Tuning a minibinder against a DUF6538 domain-containing protein

The target is a DUF6538 domain-containing protein from Alphaproteobacteria, and the sequence used here may be just one domain of it. The site centres on a helical surface where hydrophobic side chains lie beside several arginines.

Target: MVDVMKRVEDNSYLEQRGRVWWYNRRVPRKFAHLDTRKRIKESLGTTSIEQARYKRDLLAGSDDHYWASLQIADEARPSTNREVSEAVRRRYRMATVKALASGFTYQPQGGGLSR

Starting binder, 94 residues: SPSEGLSPRERKRLLRRSGRRLKRDFRRYVERGGKDPGRFTRRKLRRYRKELDDELLRRLAAEYLEFVVENYNLSDRDWQRALRAAEEVLREPA

Folding the sequences together gives this model.
Amino acid sequence: MVDVMKRVEDNSYLEQRGRVWWYNRRVPRKFAHLDTRKRIKESLGTTSIEQARYKRDLLAGSDDHYWASLQIADEARPSTNREVSEAVRRRYRMATVKALASGFTYQPQGGGLSR
Amino acid sequence: SPSEGLSPRERKRLLRRSGRRLKRDFRRYVERGGKDPGRFTRRKLRRYRKELDDELLRRLAAEYLEFVVENYNLSDRDWQRALRAAEEVLREPA
């Protein structure tokens, strides 16, 4: 019998300032030459840890996809770079639309979470 | 809002009809040389806000922006303006 007393209450990239939760994440070193933000800090506008985790998942997934797209574009040949960049941009925009449908917006590259 | 009094089936039908109309209008706007999708988006969604409650308007805006992403390759500037316009209308009081 395995007793998982500490289930993964995953609070990665979450920081509480007062009662409000914030997304706080360092740009991974392997992407630092592609993304100069160093550290991402955005208010999640909620006091609920459950809402914060949901919003964190959206933002973290968006950042992961953004970094992956930068790496692919950086490694691709010129003609494939354009096609890959357009496909990645489309996926990123779609993720942004899905966030808007859920009541939030987020745009990596310093756009920030729009309340 | 007029849509708040509709049955779930009627609301679904209204959203579907509004979505088709807005997509058609955007296609025509681009075909006729329209160059400001932010202004288009703001004007149209404000008009729909008079007919739709907050939930339906949010769903309409999302469906419309999805259509734009899927069918048009807007510049980053034009995309941001369209996205921002939608966000602003959704936040404004009715």
């Amino acid at each position: 019998m395995v007793d998982v007393m500490k289930r993964v209450e995953d609070n990665s990239y979450l920081e509480q300032r007062g009662r409000v939760w914030w997304y706080n994440r360092r740009v991974p070193r392997k992407f630092a030459h592609l993304d100069t933000r160093k550290r991402i800090k955005e208010s999640l506008g909620t006091t609920s840890i459950e809402q914060a985790r949901y919003k964190r998942d959206l933002l973290a997934g968006s950042d992961d996809h953004y970094w992956a797209s930068l790496q692919i574009a950086d490694e691709a040949r010129p003609s494939t770079n354009r096609e890959v960049s357009e496909a990645v941009r489309r996926r990123y925009r779609m993720a942004t639309v899905k966030a808007l449908a859920s009541g939030f917006t987020y745009q990596p590259q310093g756009g920030g979470l729009s309340r | 809002s007029p849509s708040e009094g509709l049955s779930p089936r009627e609301r679904k039908r209204l959203l579907r009809r509004s979505g088709r109309r807005l997509k058609r209008d955007f296609r025509r706007y681009v075909e006729r040389g329209g160059k400001d999708p932010g202004r288009f988006t703001r004007r149209k969604l404000r008009r729909y806000r008079k007919e739709l409650d907050d939930e339906l308007l949010r769903r309409l805006a999302a469906e419309y922006l999805e259509f734009v992403v899927e069918n048009y390759n807007l510049s980053d500037r034009d995309w941001q303006r369209a996205l921002r316009a939608a966000e602003e209308v959704l936040r404004e009081p009715a």

At the start, binder helix 3 lays R58, A62, L65, E66, V69 and E70 along target R90, R93, M94, V97 and A101. The following loop hydrogen-bonds to target R89 and R93, and helix 4 brings D76, W79, L83 and L90 against target R93, T96, V97 and L100.

Every structure and change in binding described here is predicted, not measured. Each round makes substitutions in the baseline, meaning the best binder so far, and is compared with it.

1. W79Y replaces a helix 4 tryptophan lying against target R93 and V97. The substitution is predicted to be neutral, so the baseline stays. In a shifted pose, the tyrosine keeps contact with target R93 and hydrogen-bonds to its backbone and to T96. These bonds may offset the packing lost here and at binder V69 and E70.

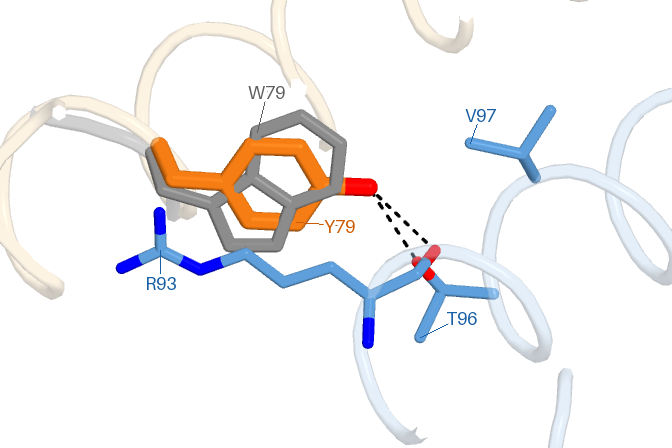
W79Y near target R93, T96 and V97, with the old binder laid onto the new pose (old side chain gray, new orange, target residues blue). These views use one predicted model apiece and draw its polar contacts as dashes; a bond that most other predictions lack is treated as absent in the text.

2. V69Y changes a helix 3 valine nestled among target R90, R93 and M94. It is predicted to be deleterious. The variant cannot be placed reliably on the target, so its contacts are unknown, but a tyrosine ring is plausibly too large for this spot.

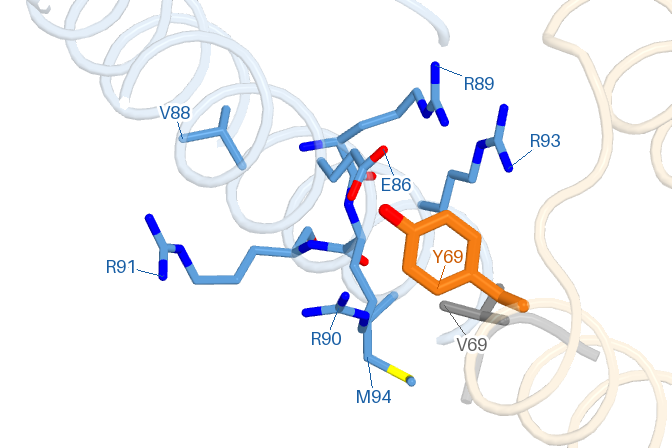
V69Y laid onto the earlier pose, with target E86, V88, R89, R90, R91, R93 and M94.

3. E87K reverses the charge of a helix 4 residue that only grazes target L100. This is predicted to be strongly beneficial and becomes the baseline. The lysine forms a salt bridge with target E42, and the pose shifts: binder N73 gains a hydrogen bond to target E86, binder D76 approaches the like-charged target D35, and binder R58 stops packing against target A101. Offering E42 an opposite charge probably drives the gain.

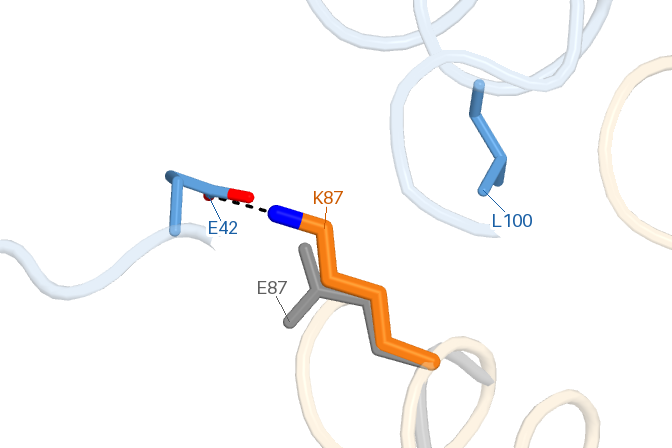
E87K with target E42 and L100, the old binder laid onto the new pose.

4. E55D shortens a helix 3 glutamate that has no persistent contact with the target. The predicted effect is neutral, and the change is not kept. Aspartate preserves the charge and likewise finds no partner.

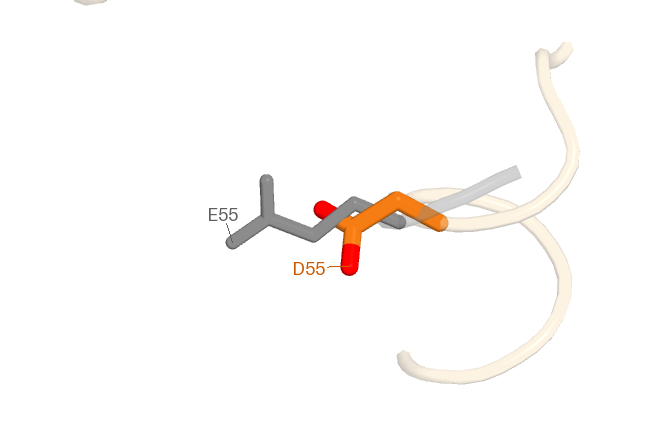
E55D, with no target residue near enough to draw.

5. E70Q+N73K alters a helix 3 glutamate resting on target M94 and a loop asparagine hydrogen-bonded to target E86. The pair is predicted to be deleterious. The lysine makes a salt bridge with E86, but the glutamine hardly reaches M94, and binder D76 loses some contact with target T36. The losses may outweigh the bridge, though neither substitution can be blamed individually.

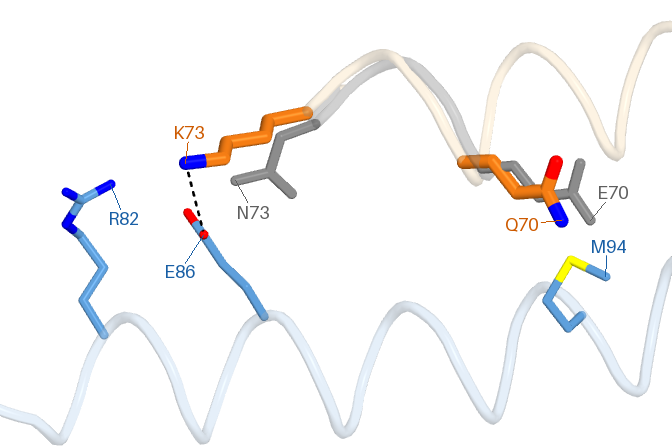
E70Q+N73K with target R82, E86 and M94.

6. A62V enlarges a helix 3 alanine facing target A101. It is predicted to be strongly deleterious. Valine touches target V97 and L100 as well, but the pose moves, and binder R58 loses a hydrogen bond to the target A101 backbone. Although binder E66 gains a salt bridge with target K98, the branched side chain probably wedges into a place where the helices need to sit close.

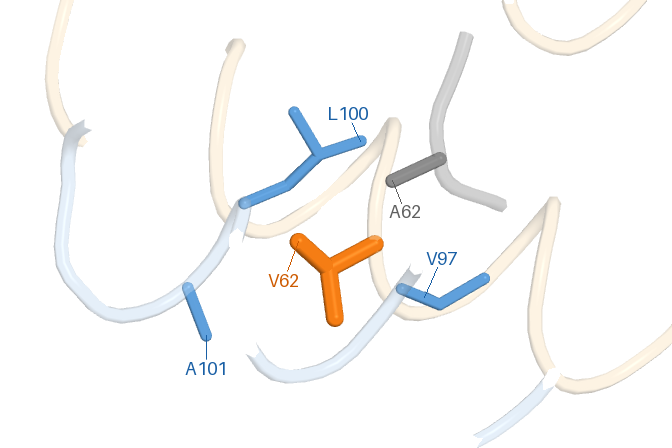
A62V with target V97, L100 and A101.

7. R58L+D76L replaces two charged residues. In helix 3, R58 hydrogen-bonds to the target A101 backbone and touches G103. In helix 4, D76 sits near target D35, hydrogen-bonds to T36 and forms a salt bridge with R93. The combination is predicted to be strongly deleterious, and no dependable pose emerges. Leucine side chains cannot make those polar bonds, a likely cause, but the two effects cannot be separated.

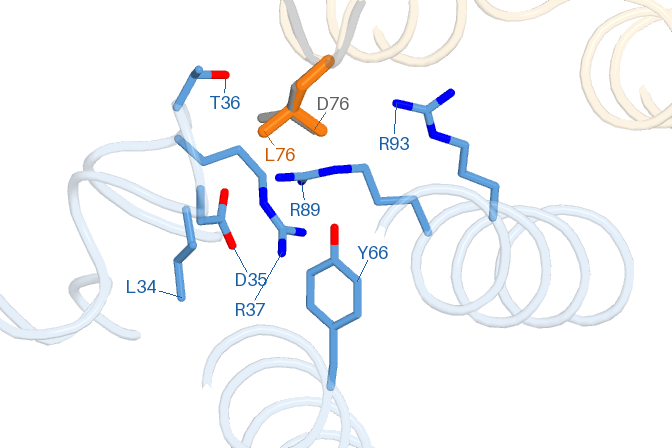
D76L laid onto the earlier pose, with target L34, D35, T36, R37, Y66, R89 and R93.

8. Q80D swaps out a helix 4 glutamine that leans on target R37. The change is predicted to be deleterious. Aspartate makes no lasting target contact, and binder D76 loses its hydrogen bonds and packing with target T36. The side chain may be too short to reach R37, despite its complementary charge.

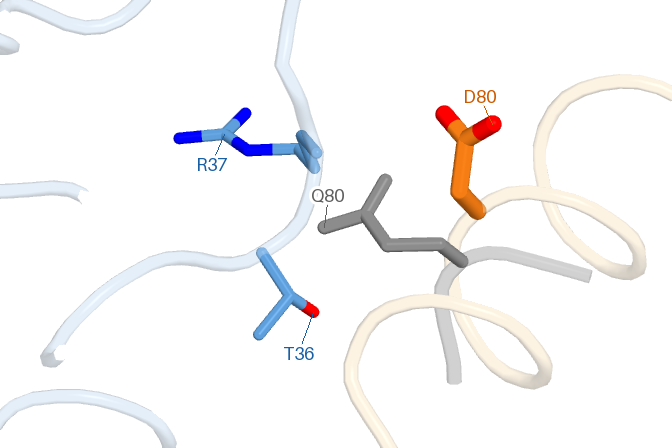
Q80D with target T36 and R37.

9. R91E+P93E adds acids in helix 4 and the terminal loop, where neither old residue steadily touches the target. Together they are predicted to be beneficial, and both enter the baseline. Neither glutamate makes a steady contact either, although binder E66 gains a salt bridge with target K98. Longer-range electrostatics might contribute, but the local contacts do not explain the gain.

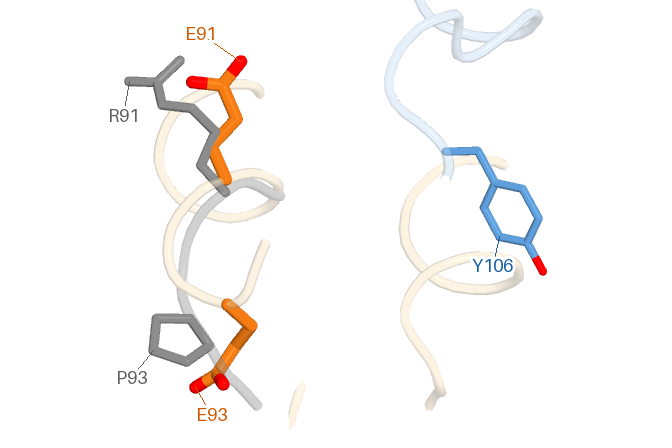
R91E+P93E with target Y106.

10. E55K+L65F changes two helix 3 residues, a glutamate with no regular partner and a leucine packed against target V97. This is predicted to be strongly deleterious. The lysine stays free, while phenylalanine touches target V97 and L100. Binder R58 moves its hydrogen bond from the target A101 backbone to that of L100, binder E66 loses its salt bridge, and binder D76 loses its bond to the target T36 backbone. Crowding by the ring seems likely, but the charge reversal could also matter.

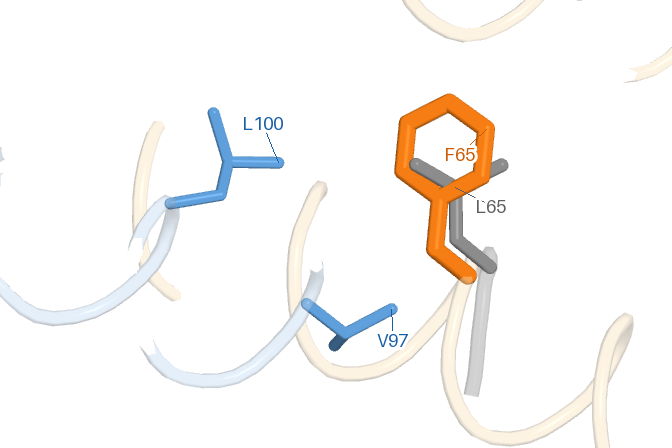
L65F with target V97 and L100.

11. R81K exchanges a helix 4 arginine that makes no sustained target contact. It is predicted to be neutral and is not carried forward. The lysine keeps the charge and also stays out of the interface.

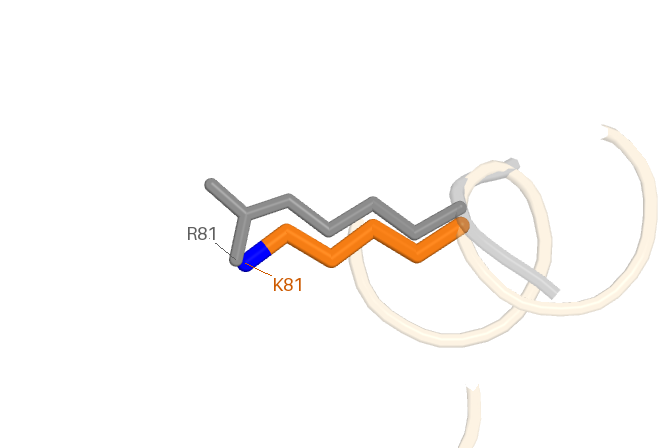
R81K, with no target residue in drawing range.

12. E66R reverses a helix 3 charge that lies against target M94 and pairs with K98. The reversal is predicted to be strongly deleterious. Arginine still touches M94, but the salt bridge disappears, along with part of binder D76's hold on target T36. A positive charge near target K98 is probably unwelcome.

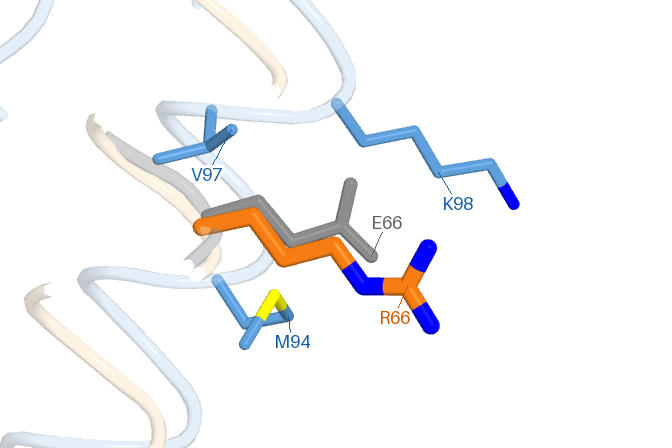
E66R with target M94, V97 and K98.

13. S75Q lengthens a loop serine that just brushes target R93. It is predicted to be strongly deleterious. Glutamine makes the same marginal contact, so the interface offers no explanation. Serine often caps the start of a helix, and it might do so for helix 4.

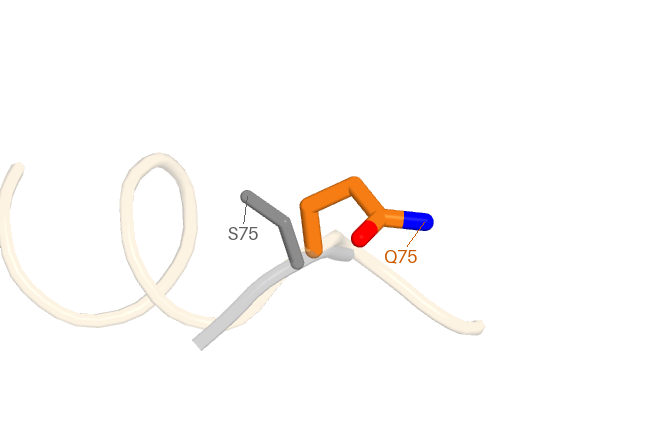
S75Q, with no target residue close enough to show.

14. K87R replaces the helix 4 lysine paired with target E42. The substitution is predicted to be deleterious. Arginine keeps the salt bridge and adds packing against E42, but binder R58 trades its hydrogen bond to target A101 for packing, and binder D76 no longer packs against target T36. The larger charged group may disturb the fit elsewhere.

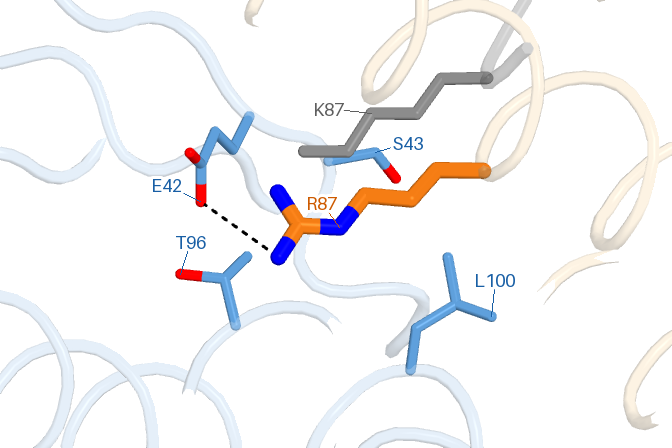
K87R with target E42, S43, T96 and L100.

15. E55D+Q80E changes the uncontacted helix 3 glutamate and the helix 4 glutamine beside target R37. The pair is predicted to be deleterious. Binder D55 remains free, and E80 keeps the R37 contact and adds a salt bridge, while binder D76 loses packing against target T36. Since E55D alone is neutral, Q80E is the likelier cause, perhaps because it puts another acid one turn from D76.

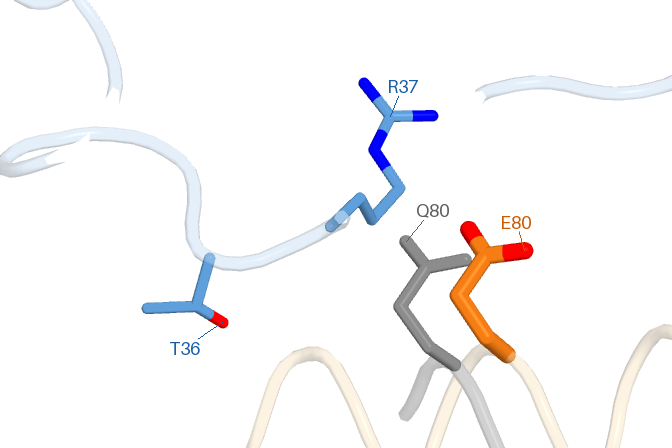
Q80E with target T36 and R37.

16. Q80W puts an aromatic ring in place of the same glutamine against target R37. It is predicted to be beneficial and joins the baseline. Tryptophan spans target R37, Y92 and T96, and binder K87 gains contact with target L100. The broader packing probably more than repays the loss of binder E66's salt bridge to target K98.

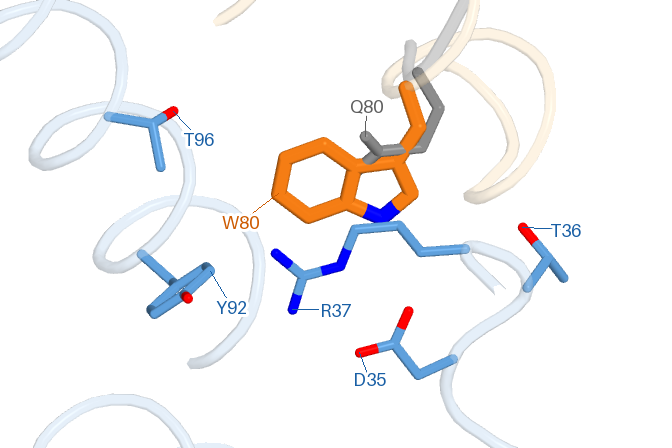
Q80W with target D35, T36, R37, Y92 and T96.

17. W80K replaces that tryptophan, which covers target R37, Y92 and T96. This is predicted to be strongly deleterious. Lysine finds no stable contact, binder N73 lets go of target E86, and binder D76 loses its bond to the target T36 backbone while gaining a salt bridge with target R93. Lost packing, perhaps with repulsion from R37, is the likely reason.

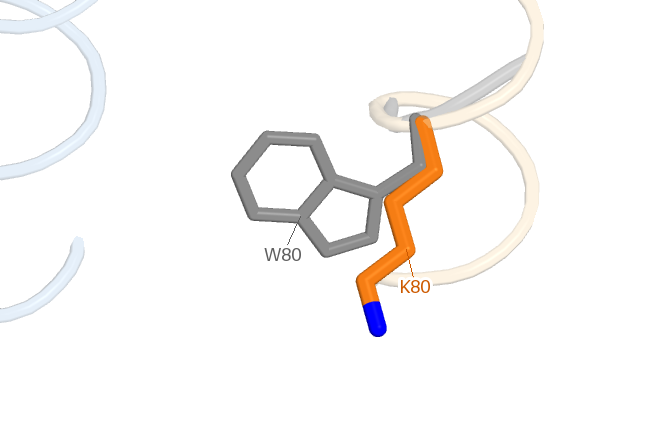
W80K, the old binder laid onto the new pose, with no target residue near enough to draw.

The best design is the baseline from round 16, carrying Q80W+E87K+R91E+P93E. It is predicted to bind far better than the start, and its interface is modelled with confidence.

Final binder: SPSEGLSPRERKRLLRRSGRRLKRDFRRYVERGGKDPGRFTRRKLRRYRKELDDELLRRLAAEYLEFVVENYNLSDRDWWRALRAAKEVLEEEA

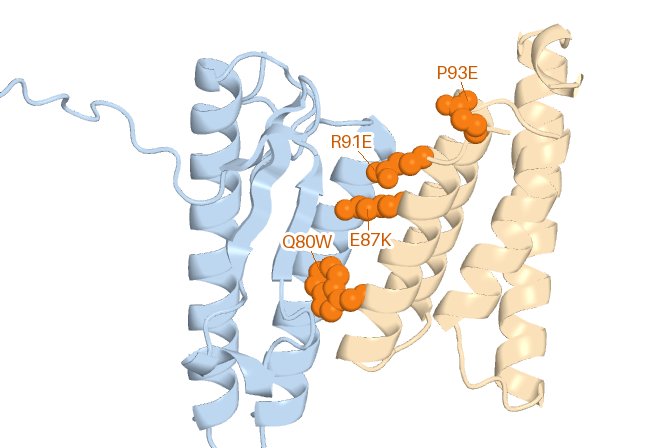
The final complex, with the target pale blue, the binder pale orange and side chains that differ from the start as orange spheres.

The predictions favor a binder whose helix 3 fits closely along target M94, V97 and A101, with a small alanine at 62 and aliphatic residues at 65 and 69. Every round that adds bulk at those positions fares worse, even where it adds contacts. On helix 4, they favor aromatics: tryptophan or tyrosine at 79 against target R93, and tryptophan at 80 across target R37, Y92 and T96. Binder L90 completes the packing against target L100.

Among polar residues, the predictions favor lysine over glutamate or arginine at binder 87, opposite target E42, and glutamate over arginine at binder 66. The glutamates at binder 91 and 93 are supported only as a pair. Binder S75 is best retained, and probably N73 and D76 too, since many deleterious rounds erode D76's contact with target T36. The changes to avoid are extra bulk on helix 3's contact face, charged side chains at 80, and salt bridges gained at the expense of the surrounding fit.